Researcher: What surface does this nanobody cover on its target, a rubredoxin-like domain-containing protein from Bacillaceae?

The target sequence is: MLSYRFRKEYYYCSSCDEQFTTDELDGSVEPEWYCPKCKENLDIFALDKDEKLVVQRKYPEDLVVGDRIYVVGYGYHGIHKLMNKNKIKKGYALSLLEHGRLEVAKDQWLNIHEGTWNPSNTSIDLNI

The starting nanobody is: QVQLQESGGGLVQPGGSLRLSCAASGRTSRIREMSWFRQAPGKEREFVAVAKWKSGKTFYADSVQGRFTVSRDDAKNTVYLQMNSLKPEDTAVYYCAIALGYSDSPDYQYWGQGTQVTVSA

Predicted complex (target, then binder):
């Protein structure tokens, strides 16, 4: 599963050094992954079970080689580097290191792994 | 691997000025911020100043606000600390520290070896 939503998500723009709530994001065309002020990708601080991730969300056309794609399956959570992206009739074919070939529709957004965090002790001032 | 090189420390009279530099080299593509800390003899290490990389925002400890200025050169991955109106209580080893990417540790991942600043008559 590629378009995965975490149980708790907090939205931060590193270019503005500012957190946004979901209400503040509702007025944009692409909420949850673009800063409403500067339009840069938001860093999404996520919590889900034992997962404490920082991700950015991208459509397939915005993926670049080297992006670390978060993949969720039955009993599986993995991060796979994008090695190649080819346009195909129905979207894109992605070559993922240690996962293989994956076809995605052009409107299927993905979580791109940017790191981890600790909600109890983060260097970023977040209202959690 | 990242390496940090501090320079500019020395002996100065009260009321004097010094400028510290900290240059980062190696794998620096994901800089979030670069900070200055100091440690006086017998005391805990304390925060002095930070430069946030993408936003350009700077923050200072209360004890140095108005006297110290942090600036940066993005092209050289270098941060500077201009210290004016120096006082004997500013005597310490000054450390540069860098945060790269996101991690579940609050600590900075890489530290310089420090540069001594001594303020005495």
């Amino acid at each position: 599963m590629l378009s995965y939503r975490f149980r708790k998500e907090y939205y931060y723009c590193s270019s503005c050094d500012e957190q946004f709530t979901t209400d503040e994001l509702d007025g944009s065309v692409e909420p949850e992954w673009y800063c409403p002020k500067c339009k840069e990708n938001l860093d999404i601080f996520a919590l889900d079970k034992d997962e404490k991730l920082v991700v950015q969300r991208k459509y397939p056309e915005d993926l670049v080689v080297g992006d670390r794609i978060y993949v969720v399956g039955y009993g599986y959570h993995g991060i796979h580097k994008l090695m190649n992206k080819n346009k195909i009739k129905k979207g894109y074919a992605l070559s993922l290191l240690e996962h293989g070939r994956l076809e995605v529709a052009k409107d299927q957004w993905l979580n791109i792994h940017e790191g981890t965090w600790n909600p109890s002790n983060t260097s970023i001032d977040l209202n959690i | 691997q990242v390496q940090l090189q501090e320079s500019g420390g020395g002996l100065v009279q009260p009321g004097g000025s010094l400028r510290l530099s900290c240059a980062a080299s190696g794998r620096t593509s994901r800089i979030r911020e670069m900070s200055w800390f100091r440690q006086a003899p017998g005391k805990e290490r304390e925060f002095v100043a930070v430069a946030k990389w993408k936003s350009g925002k700077t923050f200072y400890a209360d004890s140095v606000q108005g006297r110290f200025t942090v600036s940066r050169d993005d092209a050289k991955n270098t941060v500077y600390l201009q210290m004016n109106s120096l006082k004997p209580e500013d005597t310490a080893v000054y450390y540069c520290a860098i945060a790269l990417g996101y991690s579940d540790s609050p600590d900075y991942q890489y530290w310089g070896q420090g540069t001594q600043v001594t303020v005495s008559a």

Modeller: It covers strands and neighbouring loops rich in acidic residues. CDR2 lysines meet target Asp17, while CDR3 pairs backbone to backbone with target Thr116. Numbering is sequential along each chain, without an antibody scheme. All structures and effects on binding here are computed predictions rather than laboratory measurements.

Researcher: The first trial changes binder Lys52 and Lys57 to Arg. Both form salt bridges with target Asp17, and Lys57 hydrogen-bonds to the target's Cys16 backbone. What would you anticipate?

Modeller: Essentially no change in predicted binding, so the starting design stays. The arginines cannot be placed reliably, but keeping the positive charge may be enough here.

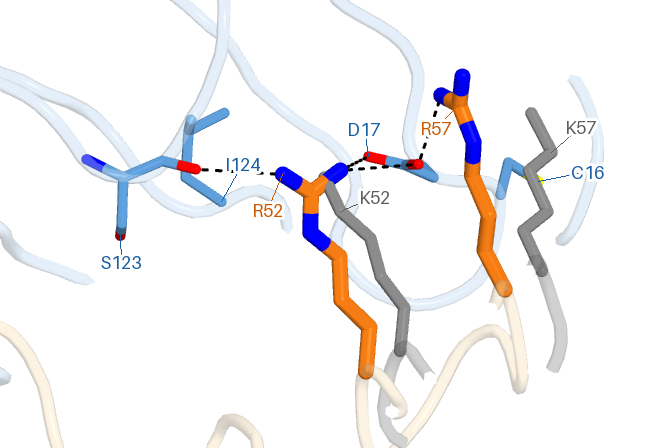
Lys52 to Arg and Lys57 to Arg near target Cys16 and Asp17, with old side chains gray, new ones orange and target residues blue. Throughout, dashed lines are the polar contacts of just the one model drawn; a bond that most other predictions lack is treated as absent in the text.

Researcher: Binder Gly101, in CDR3, has no stable contact. Does Gly101 to Arg undermine what the design already does well?

Modeller: Yes, predicted binding declines, and the replacement is dropped. The pose is too uncertain for contacts to explain why.

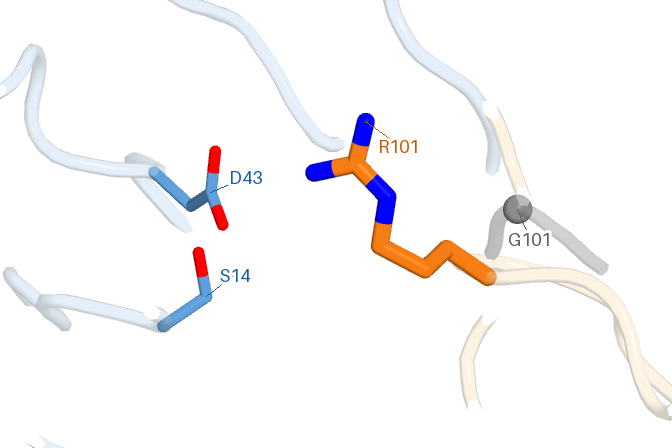
Gly101 to Arg, with target Ser14 and Asp43.

Researcher: Next come binder Arg32 to Leu, Glu33 to Tyr, Gly101 to Arg and Asp104 to Glu. Arg32 hydrogen-bonds to target Ser123, Asp104 touches target Thr116, Trp117 and Asn118, and the others lack steady partners. Which way does binding move?

Modeller: Sharply upward in the prediction, making this the best design so far. Glu104 forms a salt bridge with the target's Lys52, plausibly through its longer reach. Tyr33 rests against target Leu126, Arg101 against target Glu114, and Leu32 has no lasting contact. The pose shifts, bringing binder Arg30 to target Ser14 and Asp43. No single replacement can take credit, and since Arg101 alone is unfavourable, its effect may depend on context.

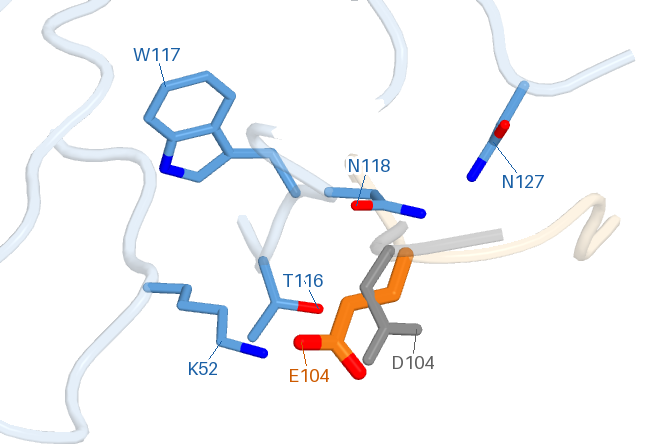
Asp104 to Glu, with target Lys52, Thr116 and Trp117.

Researcher: Binder Glu104 now pairs with target Lys52 and lies against target Thr116 and Trp117. Should Glu104 to Arg go into affinity maturation?

Modeller: No, it is predicted to weaken binding greatly. No dependable pose emerges, but reversing the charge probably turns attraction to that lysine into repulsion.

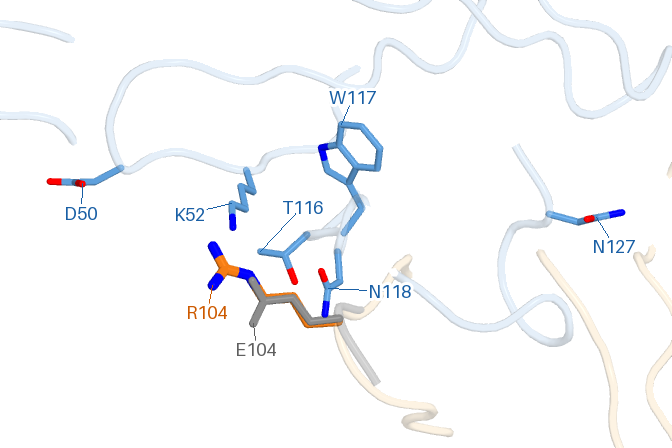
Glu104 to Arg, with target Lys52, Thr116 and Trp117.

Researcher: Binder Tyr102 hydrogen-bonds to target Asp43 and nestles against target Phe45, Val54, Glu114 and Gly115, while binder Asp107 grazes target Asn127. Should I worry about Tyr102 to Phe with Asp107 to Glu?

Modeller: Yes, predicted binding is far worse, so neither stays. Phe102 keeps the backbone pairing and much of the packing, but has no hydroxyl for target Asp43. Glu107 makes no steady contact, and salt bridges to target Asp125 and Lys52 disappear. The missing hydroxyl is a plausible cause, though the trial does not isolate it.

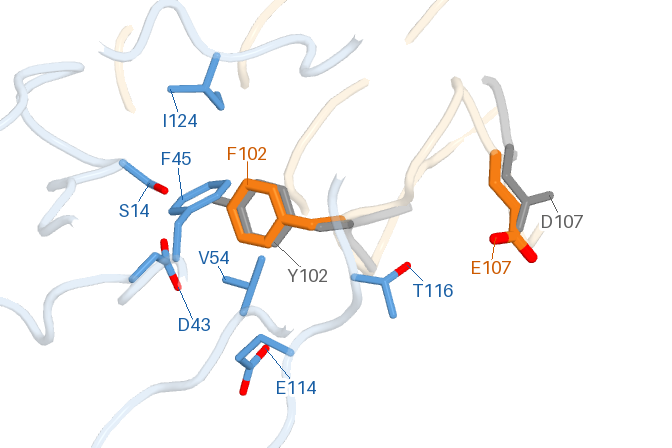
Tyr102 to Phe and Asp107 to Glu, with target Asp43, Phe45 and Val54.

Researcher: Binder Ser55, in CDR2, shares a backbone hydrogen bond with target Ser14 and touches target Asp17. Is Ser55 to Lys favourable or unfavourable?

Modeller: Unfavourable in the model, so serine stays. Lysine only brushes the target from Ser14 to Asp17, the backbone bond goes, and binder Arg30 loses target Ser14 and Asp43. Small size seems to matter more here than added positive charge.

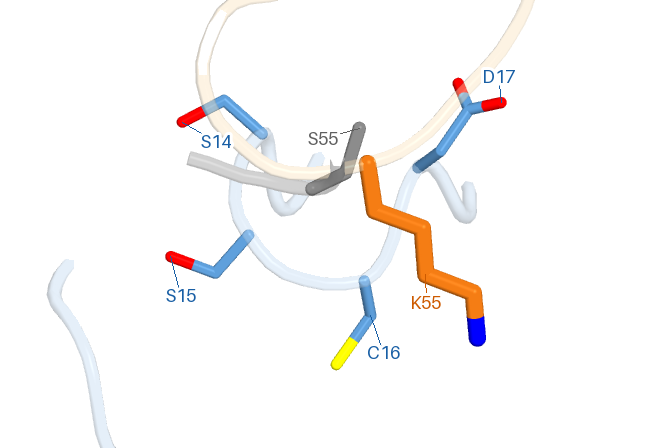
Ser55 to Lys, with target Ser14, Ser15, Cys16 and Asp17.

Researcher: Binder Lys52 contacts target Tyr12, Asp17, Asp125 and Leu126, while Tyr102 sits against target Asp43, Phe45 and Val54. What would you expect from Lys52 to Arg with Tyr102 to Leu?

Modeller: A large predicted decline, with no reliable pose, and both are discarded. Arg52 is tolerated in the first trial, so suspicion falls on leucine, which lacks tyrosine's ring and hydroxyl. The backgrounds differ, however, so that remains an inference.

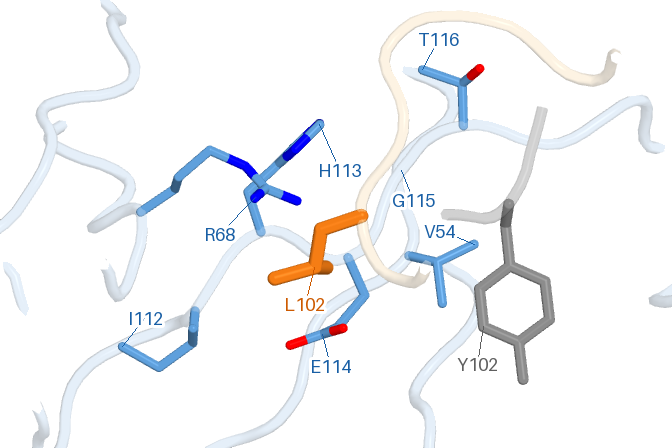
Tyr102 to Leu, laid onto the earlier design's pose, with target Val54, Glu114 and Thr116.

Researcher: In CDR3, Pro106 leans on target Asn127 and Ile128, and Gln109 has no regular partner. Does Pro106 to Gly with Gln109 to Asp undermine the best design so far?

Modeller: No, it improves predicted binding, and both carry forward. Neither new residue holds the target steadily, but binder Glu104 gains a backbone bond with target Thr116, and binder Arg101 a hydrogen bond to target His113. Binder Lys52 loses target Tyr12. Removing proline's constraint may let the loop settle, although Asp109 could also contribute.

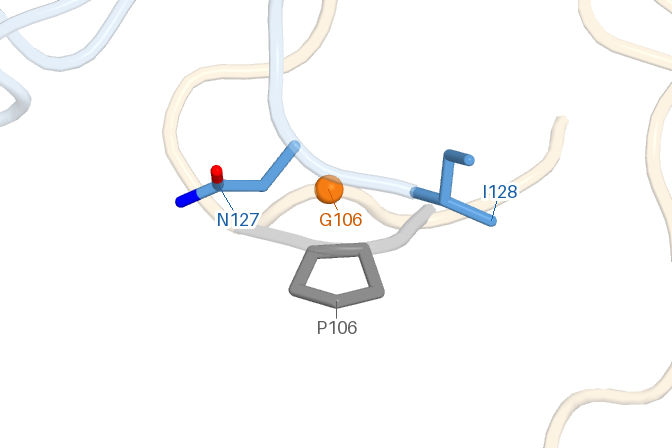
Pro106 to Gly, with target Asn127 and Ile128.

Researcher: Binder Arg30, in CDR1, hydrogen-bonds to target Ser14 and bridges target Asp43 and Glu114. Binder Val50 has no steady contact. Where does binding go with Arg30 to Tyr and Val50 to Ser?

Modeller: Steeply downward in the prediction, so neither is kept. The pose is unresolved. Tyrosine cannot replace arginine's salt bridges, a likely cost, though serine might also disturb the support for CDR2.

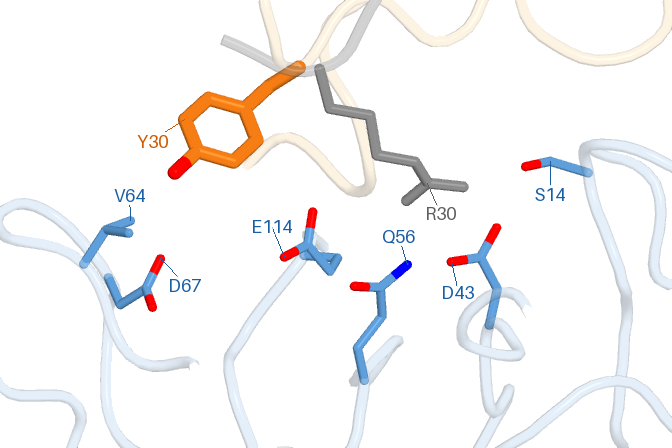
Arg30 to Tyr, laid onto the earlier design's pose, with target Ser14, Asp43 and Glu114.

Researcher: Binder Lys52 and Lys54 pair with target Asp17 and Glu40 respectively, and binder Tyr102 and Ser103 bond to the target's Thr116 backbone. Should Lys52 to Val, Lys54 to Leu, Tyr102 to Leu and Ser103 to Glu advance together?

Modeller: No, computed binding is far weaker, with no trustworthy pose. Removing positive charges and the aromatic ring while adding an acid probably suits this surface poorly, but the effects cannot be separated.

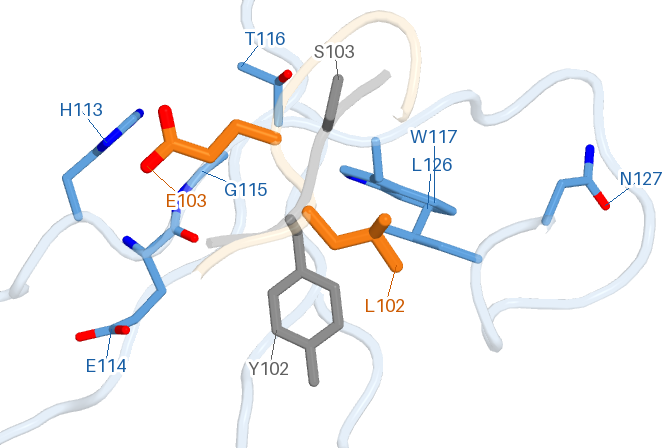
Tyr102 to Leu and Ser103 to Glu, laid onto the earlier design's pose, with target Glu114, Gly115 and Thr116.

Researcher: Binder Tyr108, in CDR3, makes no persistent contact. Should I fear that Tyr108 to Met wrecks binding?

Modeller: No, predicted binding stays about the same, and tyrosine is retained. Methionine finds no steady partner either, suggesting this side chain contributes little to the interface.

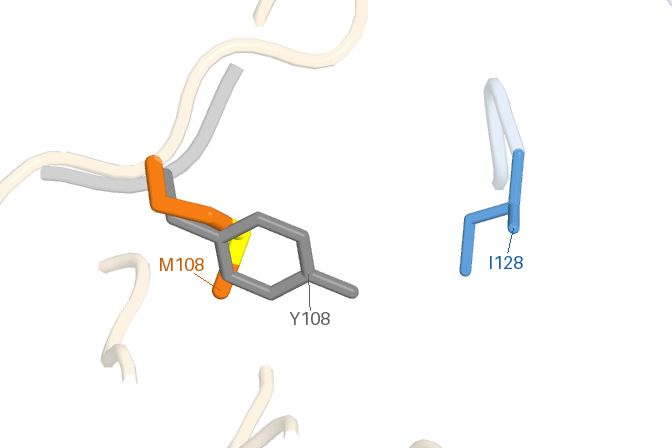
Tyr108 to Met, with target Ile128.

Researcher: Binder Lys54 touches target Ser15 and pairs with target Glu40. Binder Arg101 contacts target His113, Glu114 and the similarly charged Arg68. Is Lys54 to Ser with Arg101 to Gly favourable or unfavourable?

Modeller: Strongly unfavourable in the prediction, so both are dropped. The variant has no clear placement. Losing positive side chains near target glutamates may explain it, and either replacement could dominate.

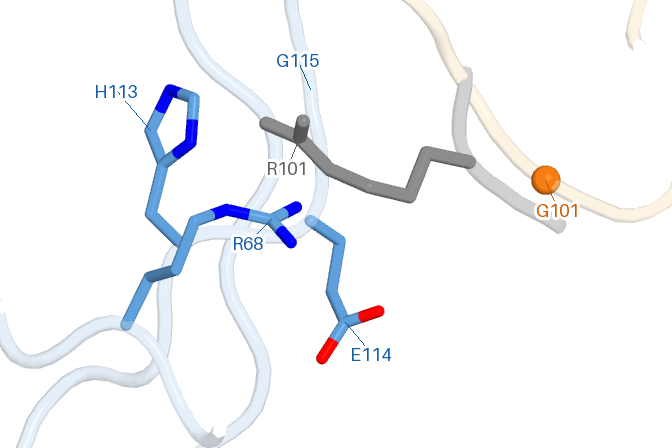
Arg101 to Gly, with target Arg68, His113 and Glu114.

Researcher: Consider binder Lys52 to Arg, Lys54 to Arg, Arg101 to Gly and Glu104 to Asp. The old residues' partners include target Asp17, Glu40, Glu114 and Lys52, respectively. What do you anticipate?

Modeller: A large decline in modelled binding, and nothing carries forward. Without a settled pose, the cause is unclear. Glycine removes the arginine's packing, aspartate may fall short of the target lysine, and the bulkier CDR2 arginines may fit poorly.

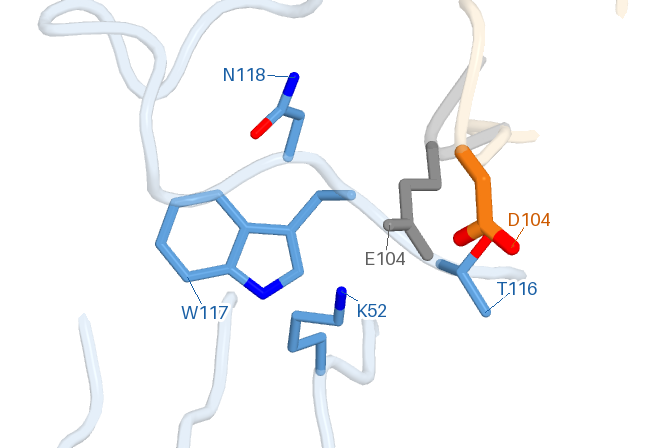
Glu104 to Asp, laid onto the earlier design's pose, with target Lys52, Thr116 and Trp117.

Researcher: Binder Leu100, in CDR3, has no consistent target contact. Does Leu100 to Glu undermine the best design so far?

Modeller: No, it builds on it: predicted binding improves, and Glu100 is kept. It has no stable contact either, and binder Arg101 loses its hydrogen bond to target His113, so the contacts do not explain the gain.

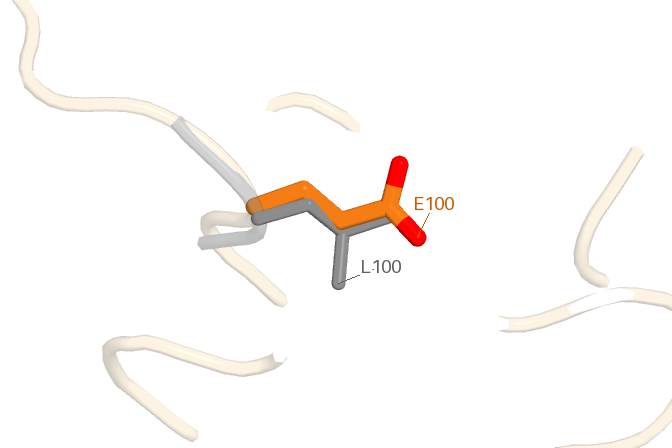
Leu100 to Glu, with no target residue close enough to draw.

Researcher: Binder Arg30 holds target Ser14, Asp43 and Glu114. Binder Tyr33 skims target Asp125 and Leu126, binder Gly106 grazes target Asn127, and binder Tyr108 lacks a steady partner. Which direction follows Arg30 to Ile, Tyr33 to His, Gly106 to Asp and Tyr108 to Glu?

Modeller: Far downward for predicted binding, so none is adopted. The pose is uncertain, but losing arginine's salt bridges while adding acids near an acidic surface could account for it.

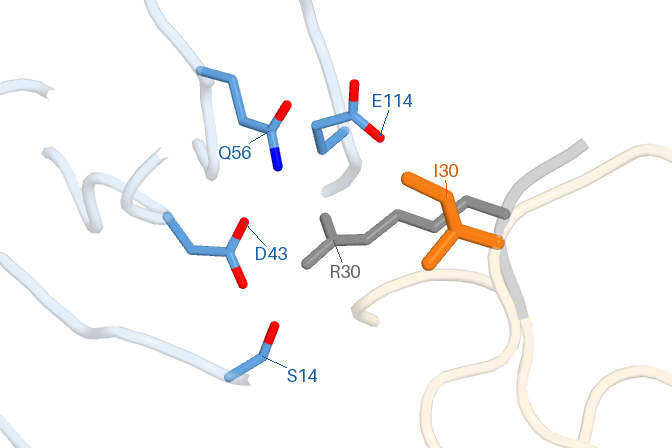
Arg30 to Ile, with target Ser14, Asp43 and Glu114.

Researcher: Which design is best overall?

Modeller: The one carrying Arg32 to Leu, Glu33 to Tyr, Leu100 to Glu, Gly101 to Arg, Asp104 to Glu, Pro106 to Gly and Gln109 to Asp. It is predicted to bind far better than the start, with a confidently modelled interface.

Its sequence is: QVQLQESGGGLVQPGGSLRLSCAASGRTSRILYMSWFRQAPGKEREFVAVAKWKSGKTFYADSVQGRFTVSRDDAKNTVYLQMNSLKPEDTAVYYCAIAERYSESGDYDYWGQGTQVTVSA

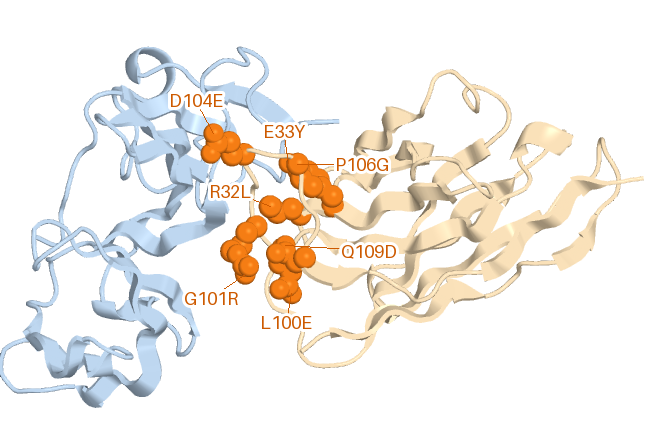
The final complex, with the target pale blue, the binder pale orange and side chains that differ from the start as orange spheres.

Researcher: What does this target want from a binder?

Modeller: The predictions favour a CDR3 whose residues 102 to 104 pair with the backbone of the target strand at Glu114 and Thr116. Binder Tyr102 supplies a ring for target Phe45 and Val54 and a hydroxyl for target Asp43, while binder Glu104 offers a long acidic side chain to target Lys52.

Around that core, they favour positive binder residues: Arg30 for target Asp43 and Glu114, Lys52 for target Asp17 and Asp125, and Lys54 for target Glu40. Binder Arg101, Gly106 and Asp109 are supported only in combinations, whereas Glu100 helps on its own without a steady contact.

They argue against reversing the binder's charge at 104 or putting lysine at 55 and, from combined replacements, against giving up Tyr102 or stripping away those basic residues. Positive charge appears useful where it fits against a particular acidic partner, and adding it elsewhere can cost predicted binding.